# Designing a Minibinder against GfcR

The target is the transcriptional regulator GfcR from Archaea; the sequence shown may be one domain of it.

Target sequence: MKSLEELYNRALELKNKGMSDKEISTELHLSVNTITWLLSKDLKGNSVSDTKIGWRSVGVYGNRIEKIAEVMADIVTEEISLDNVTSIIGITINGIPYATMLSDLLDRELIVYRPHPSGKEGMFSSNFAGVKGKKIVIIDDVISTGETMKRTIEDVHNQGGEVVLCVVLVSKLNSDEINNVPVRSLIRATMVG

Starting minibinder: MKLNQDEAQKLLEEVGREIMKQFVEENPDEDIVLIINIPNLDGGGYSSDYTTIIIDSKTFRAQ

Modelled complex:
Amino acid sequence: MKSLEELYNRALELKNKGMSDKEISTELHLSVNTITWLLSKDLKGNSVSDTKIGWRSVGVYGNRIEKIAEVMADIVTEEISLDNVTSIIGITINGIPYATMLSDLLDRELIVYRPHPSGKEGMFSSNFAGVKGKKIVIIDDVISTGETMKRTIEDVHNQGGEVVLCVVLVSKLNSDEINNVPVRSLIRATMVG
Amino acid sequence: MKLNQDEAQKLLEEVGREIMKQFVEENPDEDIVLIINIPNLDGGGYSSDYTTIIIDSKTFRAQ
């Protein structure tokens, strides 16, 4: 996705036309601090935080989870051919509801991954599909540091699978990839200042 | 797909506003920008076109 880059380019265009940051703030309906941050080109320096992200009032209903998964399914089909996707991984616990809905929507196998609490090698649940020889989309609700996703990608590769895409509801990272795997989010959250 | 473009936008704006509400309550001294990307669900135009909505915490705190 290039939405942040497009906004940067729009802000830069207005700046190059001689507008002040205050004038750009008014034009784009963003705070002056956000404009200053955007134009600083430090888009990666503020992306990682311990701050919790939550959406409890939405996430407690299955029909809302299903509708969010419908948006995720559209992203998957926009980004890759489904002929190149065999399976959907849900990262335990919060990724599983979305991955389950995607498995149904896309008619693909469901794989369940359990991260290790200390960040060591995780486990794939034997009651779901296996990883070997599979072309996999990974689903989670939030990427914070990216360490869980990075380990998941590594564990898939170590067991003979291939991760082709990651889709999450919220990403706290400014990067569009992890371990050369594209990462897409419905919402990007970036700390300012 | 049962979800049309307007419904997807409304849903994701609702999620974004709830995230922002919880963030400002829990983090009074920090600021965040949420960038909501709504893909083109109708498939009739360029498939890479996204509708982008931005919510920033300073504006949200001010009303």
């Amino acid at each position: 996705m290039k939405s942040l880059e497009e906004l940067y380019n729009r802000a830069l265009e207005l700046k190059n036309k001689g507008m002040s940051d205050k004038e750009i703030s008014t034009e784009l309906h963003l705070s002056v601090n956000t404009i200053t941050w955007l134009l600083s080109k430090d888009l990666k320096g503020n992306s990682v935080s311990d701050t919790k992200i939550g959406w409890r009032s939405v996430g407690v209903y299955g029909n809302r989870i299903e509708k969010i998964a419908e948006v995720m399914a559209d992203i998957v089909t926009e980004e890759i051919s489904l002929d190149n996707v065999t399976s959907i991984i849900g990262i335990t616990i919060n990724g599983i509801p979305y991955a389950t809905m995607l498995s149904d929507l896309l008619d693909r196998e469901l794989i369940v991954y359990r991260p290790h609490p200390s960040g060591k090698e995780g486990m794939f649940s034997s009651n779901f599909a296996g990883v070997k020889g599979k072309k996999i989309v990974i689903i989670d609700d939030v990427i914070s540091t990216g360490e869980t996703m990075k380990r998941t990608i590594e564990d898939v590769h170590n067991q003979g699978g291939e991760v082709v895409l990651c889709v999450v509801l919220v990403s706290k990272l400014n990067s569009d990839e992890i371990n050369n795997v594209p990462v897409r989010s419905l919402i990007r959250a970036t700390m300012v200042g | 797909m049962k979800l049309n473009q307007d419904e997807a936008q409304k849903l994701l704006e609702e999620v974004g506003r709830e995230i922002m509400k919880q963030f400002v309550e829990e983090n009074p001294d920090e600021d965040i920008v949420l960038i909501i990307n709504i893909p083109n669900l109708d498939g009739g135009g360029y498939s890479s076109d996204y509708t982008t909505i931005i919510i920033d915490s300073k504006t949200f705190r001010a009303q």

Every structure and every outcome below is computed, not measured: these are a structural model's likely but unverified predictions.

## Strand 1 and the end of helix 1

Trial 1 combines F23K and L34F. The pair is predicted to be tolerated, with no real change in affinity, so the starting design remains the best design so far. At the end of helix 1, the binder's F23 packs on the target's T51 and M191; K23 instead hydrogen-bonds to T51, but lies near the target's K172, a like charge. In strand 1, F34 keeps L34's contacts with the target's I187 and A189, probably because both side chains are hydrophobic.

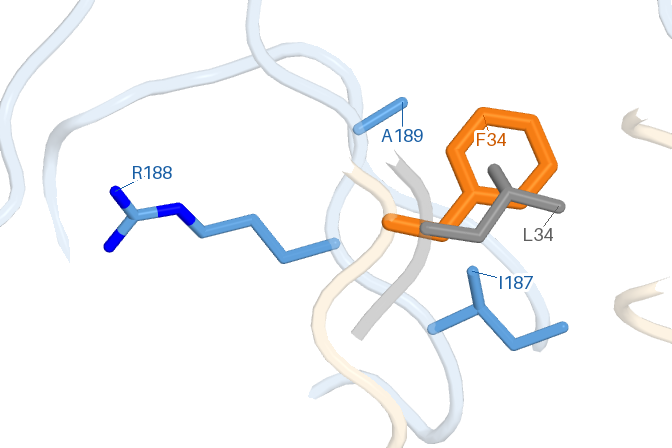
Close-up of L34F, with the old side chain in gray, the new one in orange, and the target's I187, R188 and A189 in blue. In every panel, a dashed line is a polar contact in that particular model; a bond that most other predictions lack is treated as absent in the text.

Trial 2 combines L34H and S47E. Predicted affinity again stays about level, and the starting design is kept. H34 still packs on the target's I187 and A189, so this site seems to accept a flat, more polar ring as well. In the loop, S47 has only a marginal contact with the target's E78, and E47 has no steady one, plausibly because two negative charges repel.

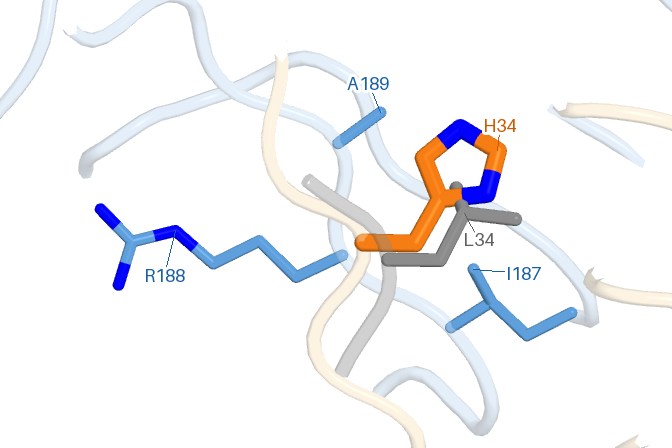
Close-up of L34H beside the target's I187, R188 and A189.

Trial 3 combines I32N and V33W, neighbors in strand 1. The pair is predicted to be damaging and is not carried forward. V33 packs on the target's V192 and pairs with T190, backbone to backbone. W33 loses both contacts and packs on the target's L4 and W37 instead, while the whole binder shifts. N32 gives up A189 but gains a hydrogen bond to the backbone of V192. A likely reason for the loss is size, since tryptophan is far bulkier than valine, though I32N may contribute.

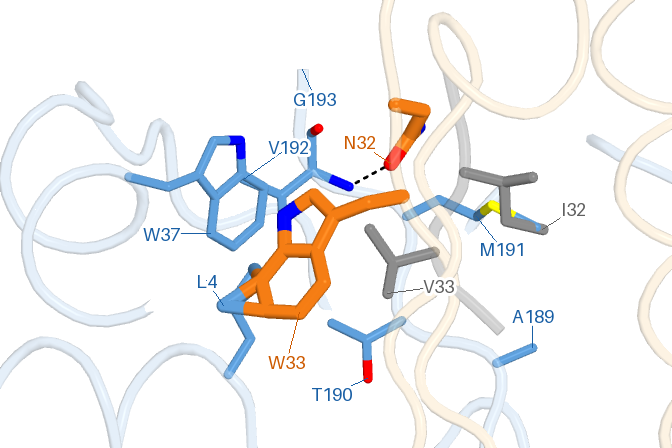
Close-up of V33W and I32N, with the target's L4, W37 and residues 189 to 193.

## From the helix surface to strand 2

Trial 4 combines Q22Y in helix 1 and L41A in a loop. It is predicted to be tolerated, without improving on the starting design. Y22 packs on the target's G54 just as Q22 does. L41 packs on the target's D74, and the much smaller A41 hardly reaches it. That contact appears to be worth little, unless Q22Y offsets its loss.

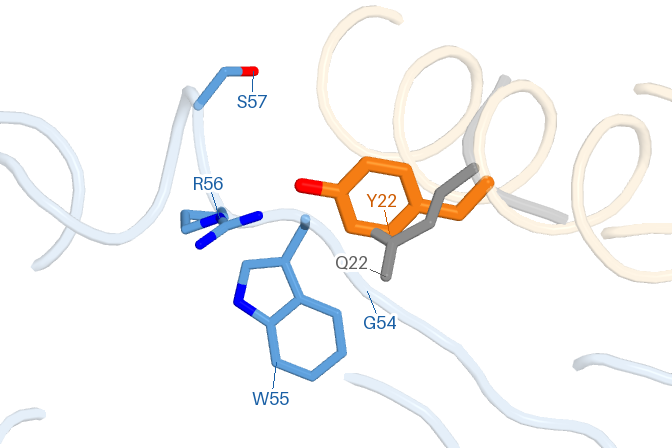
Close-up of Q22Y near the target's G54, W55, R56 and S57.

Trial 5 combines I35H in strand 1 and K58N in helix 2. Predicted affinity is essentially unchanged, and the starting design stands. I35 packs on the target's L4 and R188 and pairs with R188 through the backbone. H35 keeps the backbone pairing and the L4 contact but no longer packs on R188. N58 gains a contact with the target's S31, where K58 has none. The preserved backbone pairing may be why the swap costs so little.

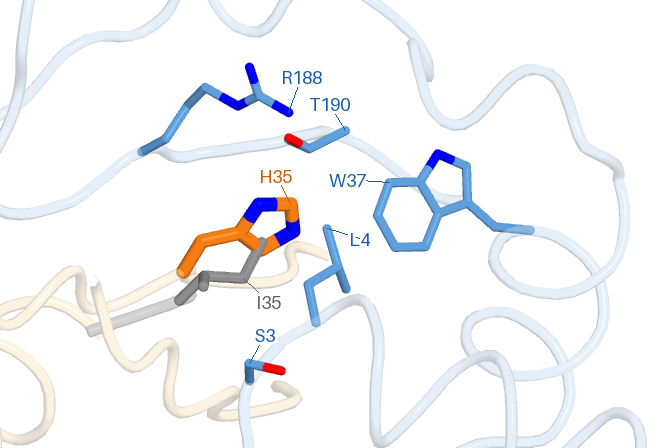
Close-up of I35H among the target's S3, L4, W37, R188 and T190.

Trial 6 combines N37L at the end of strand 1 and D56M in strand 2. It is predicted to be severely damaging, and the starting design is kept. N37 packs on the target's M1 and pairs with L186 through the backbone; D56 sits at the margin of the target's S31 and T34. With both changed, the model no longer places the binder reliably, so there are no new contacts to compare. Both mutations swap a polar side chain for a greasy one, which may suit these sites poorly, but the trial cannot say which matters more.

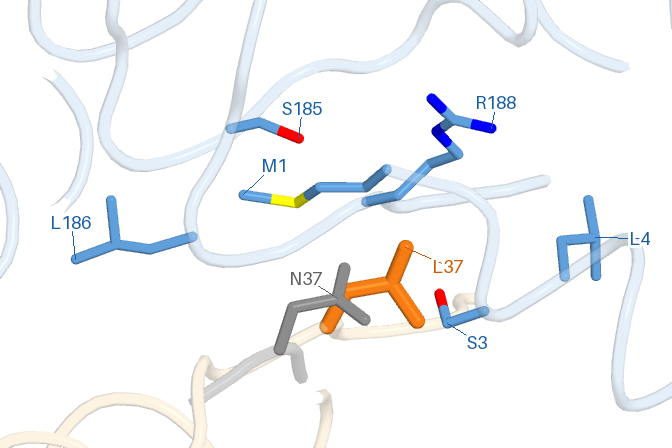
Close-up of N37L, laid onto the earlier design's pose, with the target's M1, S3, L4, S185, L186 and R188.

Trial 7 combines I19N in helix 1 and D56N in strand 2. Predicted affinity decreases, and neither mutation is retained. I19 packs on the target's I53 and W55; N19 keeps I53, loses W55 and hydrogen-bonds to the backbone of G54. N56 gains hydrogen bonds to the target's S31 and T34, so the contacts at that site improve. The likelier weakness is a polar side chain at position 19, where a hydrophobic one met tryptophan.

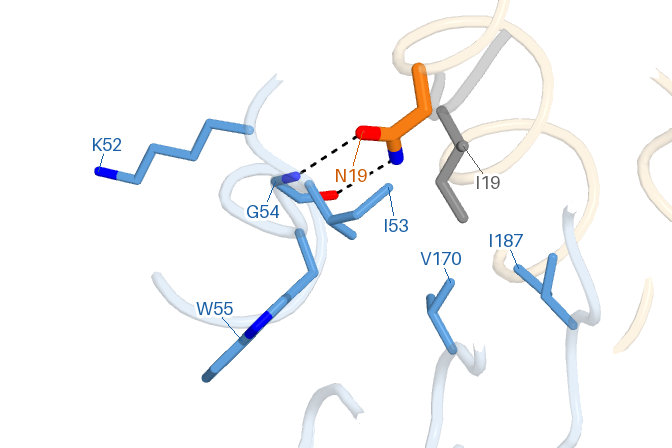
Close-up of I19N among the target's K52, I53, G54, W55, V170 and I187.

## The N-terminal loop and the core of helix 1

Trial 8 combines L3V in the N-terminal loop and I36R in strand 1. The result is predicted to be neutral, and the starting design stays in place. L3 packs on the target's K67 and E70, and its backbone hydrogen-bonds to E70. The smaller V3 keeps only the packing on E70. R36 loses I36's contact with the target's I187. The binder also shifts, and new contacts elsewhere, such as L12 on the target's I68, may compensate.

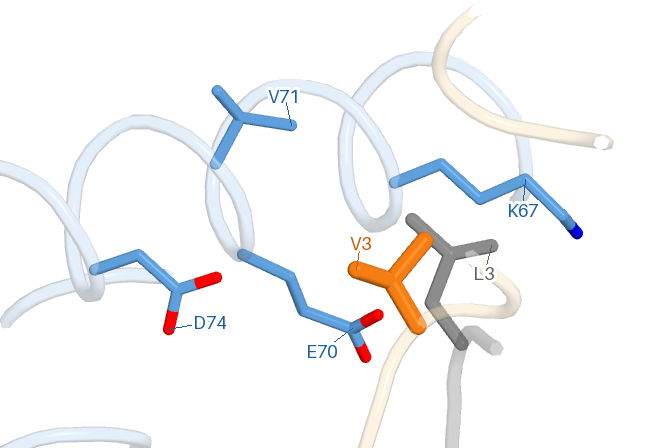
Close-up of L3V beside the target's K67, E70, V71 and D74.

Trial 9 combines V15I in helix 1 and V33L in strand 1. Both together are predicted to be tolerated, with no gain to carry forward. I15 keeps the target's V58 and I187 and trades W55 for I68. L33 retains the backbone pairing with T190 and packs on W37 and T190 rather than V192. Each mutation exchanges one aliphatic side chain for a slightly larger one, a modest change that both sites seem able to absorb.

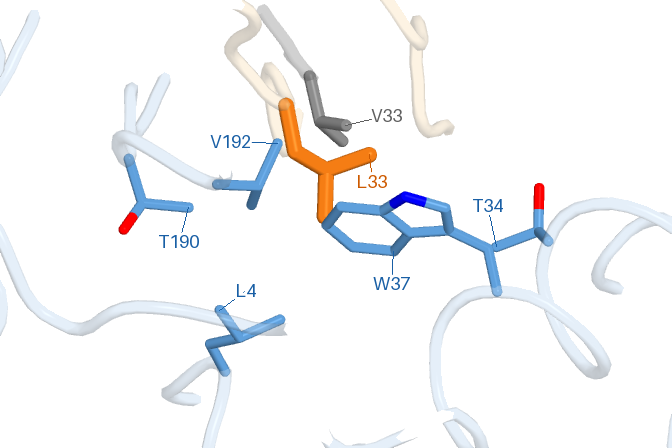
Close-up of V33L with the target's L4, T34, W37, T190 and V192.

Trial 10 combines E30I, just before strand 1, and V33Y within it. The pair is predicted to be damaging, and the starting design is kept. E30 hydrogen-bonds to the target's T51 and packs on M191; I30 loses the bond and nearly all of the packing. Y33 keeps the backbone pairing with T190 and the packing on V192, and adds packing on T190. The contacts at position 33 therefore do not explain the drop, and the trial cannot separate the two mutations.

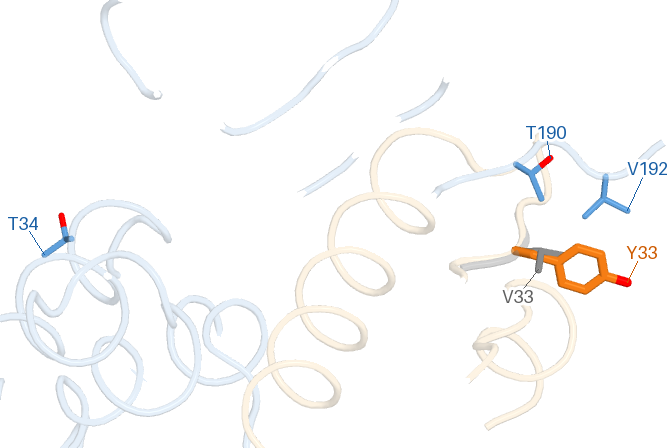
Close-up of V33Y next to the target's T34, T190 and V192.

Trial 11 combines L3Y and V15S. Predicted affinity holds roughly steady, so the starting design is still the best design so far. Y3 leaves the target's K67 and E70 and packs on D74. V15 packs on the target's W55, V58 and I187, whereas the small, polar S15 makes only marginal contact with V58 and I68. The salt bridge between the binder's E14 and the target's R64 also disappears. The contacts do not explain why so much loss costs so little.

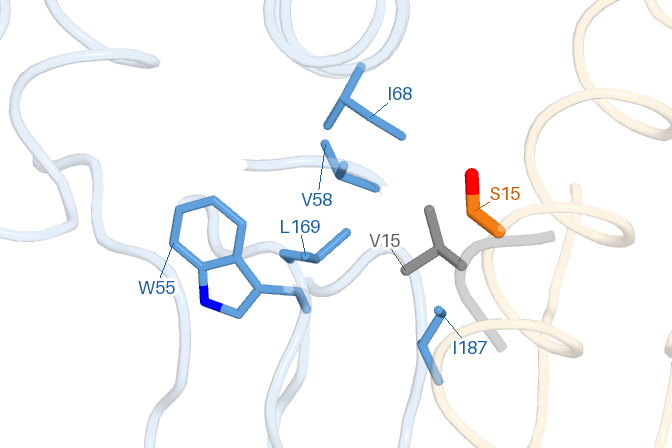
Close-up of V15S among the target's W55, V58, I68, L169 and I187.

## The loops around strand 1

Trial 12 combines I36F in strand 1 and Y50H in a loop. It is predicted to be tolerated but no better, and is not carried forward. F36 packs on the target's I187 as I36 does. Y50 packs on the target's M1, while H50 has no steady contact. Elsewhere, E14 loses its salt bridge with the target's R64 as the binder's E26 gains one with R56, an exchange that may help keep the balance.

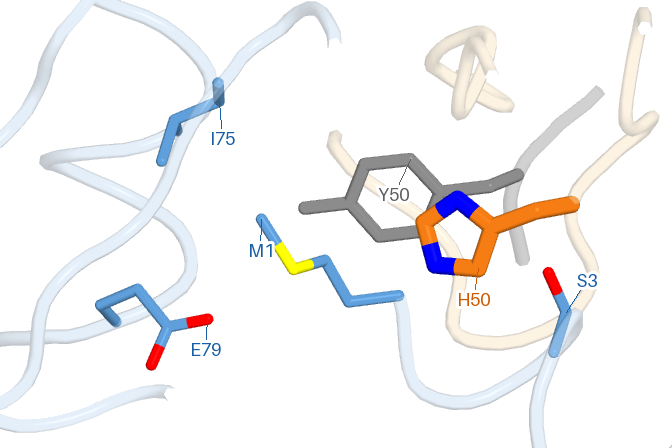
Close-up of Y50H near the target's M1, S3, I75 and E79.

Trial 13 combines E30K and I35T. The pair is predicted to be advantageous, and both mutations are carried forward in a new best design so far. K30 keeps the packing on the target's M191 but loses the hydrogen bond to T51. T35 keeps the backbone pairing with R188 but no longer packs on L4 or R188. The edited positions thus touch less of the target. The gain may come from nearby: D31 adds a backbone pairing with the target's G193, and I19 packs on I187. Neither mutation can be credited alone.

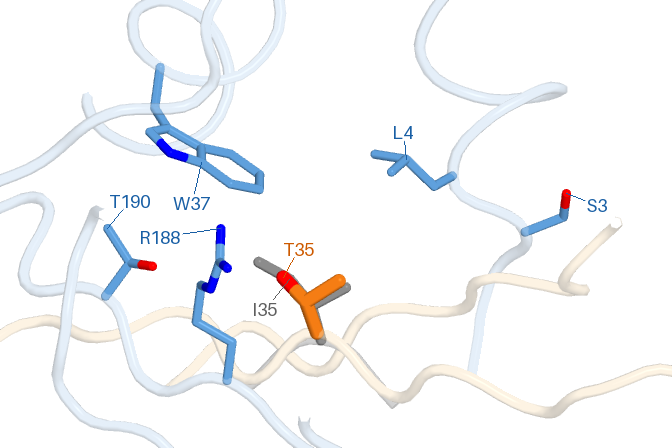
Close-up of I35T with the target's S3, L4, W37, R188 and T190.

Trial 14 adds E26R and D31N to that design. Predicted affinity decreases, and both are dropped. D31 pairs through its backbone with the target's V192 and G193 and packs on both; N31 keeps only the V192 contacts. R26, like E26, lies at the margin of the target's K52. Replacing a negative charge with a positive one beside a lysine is a plausible penalty, but D31N could be equally responsible.

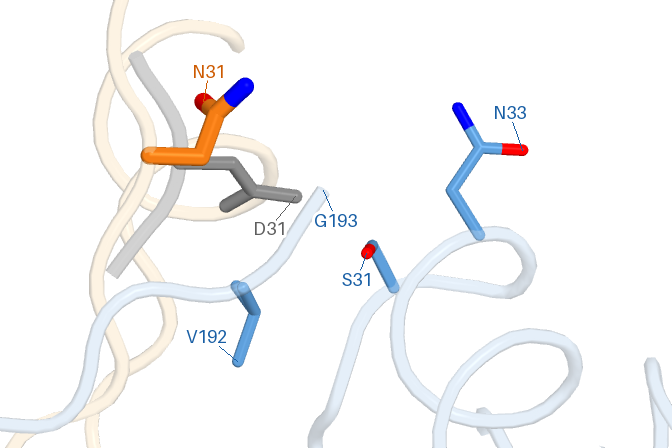
Close-up of D31N beside the target's S31, N33, V192 and G193.

Trial 15 combines L3I and Y50R. It is predicted to be advantageous, and both mutations join E30K and I35T in the best design so far. I3 keeps L3's packing on the target's K67 and E70 and its backbone hydrogen bond to E70, and adds packing on V71. Y50, which in the previous best packs on the target's I75 and hydrogen-bonds to E79, becomes an arginine with no steady contact. The visible gain is at position 3, where the hydrophobic fit may be better, but a contribution from R50 cannot be excluded.

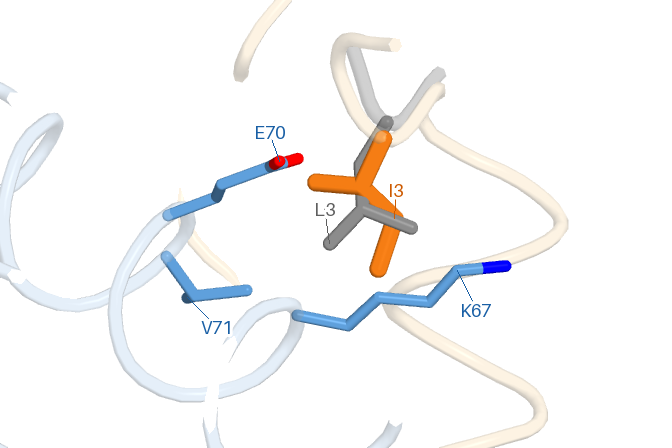
Close-up of L3I against the target's K67, E70 and V71.

## Strand 1 and helix 1 revisited

Trial 16 combines T35I, which restores the starting residue, and Y46D in a loop. The pair is predicted to be damaging, and T35 and Y46 are kept. I35 holds the backbone pairing with R188 and gains packing on the target's W37 and R188, so its contacts do not explain the loss. Y46 has a backbone hydrogen bond to the target's E78 that D46 lacks. An added negative charge near that glutamate is a plausible cause.

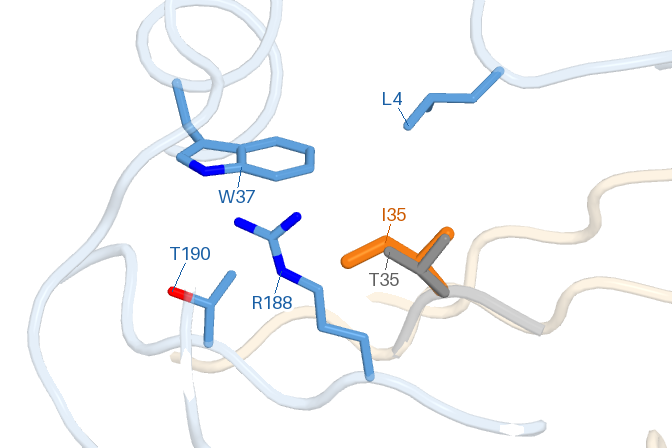
Close-up of T35I with the target's L4, W37, R188 and T190.

Trial 17 combines R17M and E18N in helix 1. It is predicted to be tolerated, but it does not displace the best design so far. M17 packs on the target's M1, as R17 does. E18 packs on the target's W55 and S57; N18 loses that packing and hydrogen-bonds to S57. This new polar contact may offset the lost packing.

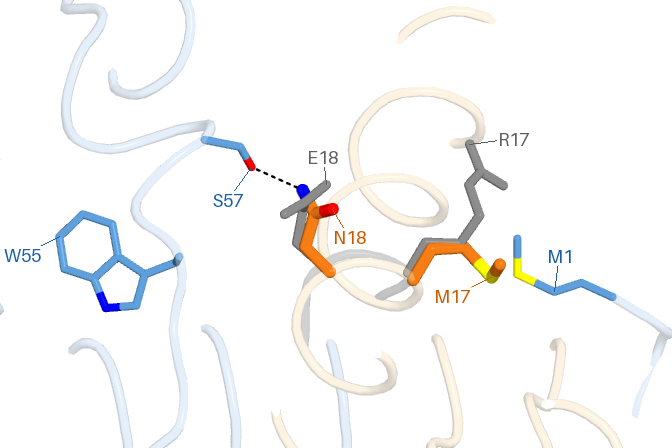
Close-up of E18N and R17M with the target's M1, W55 and S57.

## The assembled interface

The best design overall is the one from trial 15, carrying L3I, E30K, I35T and Y50R. Its predicted affinity is far higher than the starting design's.

Best design: MKINQDEAQKLLEEVGREIMKQFVEENPDKDIVLTINIPNLDGGGYSSDRTTIIIDSKTFRAQ

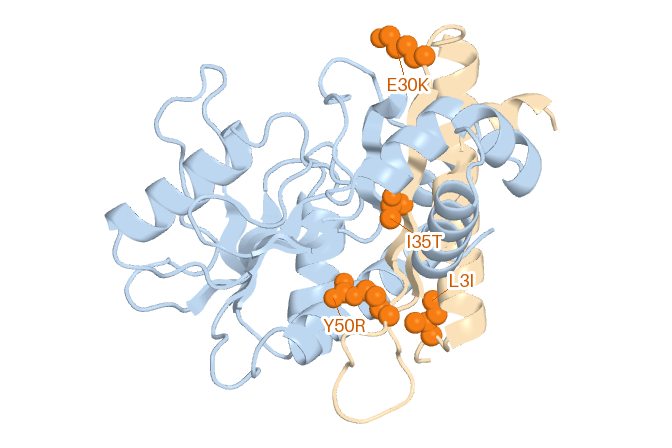
The whole complex, with the target in pale blue, the binder in pale orange, and the side chains that differ from the start as orange spheres.

## What this target wants from a binder

The predictions favor a strand that pairs with the target's strand from L186 to G193. In the best design, D31, V33, T35 and N37 carry this pairing through their backbones. Position 33 favors a modest aliphatic side chain: leucine is tolerated, while tryptophan and tyrosine appear only in damaging pairs. Position 34 can be leucine, phenylalanine or histidine, all of which pack on the target's I187 and A189. Position 35 needs little side-chain packing, since threonine is part of an advantageous pair.

Helix 1 lies against the target's W55, V58 and I187. A hydrophobic residue is the safer choice at position 19, where asparagine belongs to a damaging pair. Position 15 is more forgiving, accepting isoleucine and even serine. At position 3, an aliphatic side chain suits the surface formed by K67, E70 and V71; isoleucine has the best predicted result, though it arrives with Y50R.

The predictions advise against greasy replacements for N37 and D56, which fail badly together, and against disturbing D31 or Y46, though each of these warnings rests on paired mutations. They also caution against judging by contacts alone: K30, T35 and R50 all touch the target less than the residues they replace, yet all belong to the design with the best predicted affinity.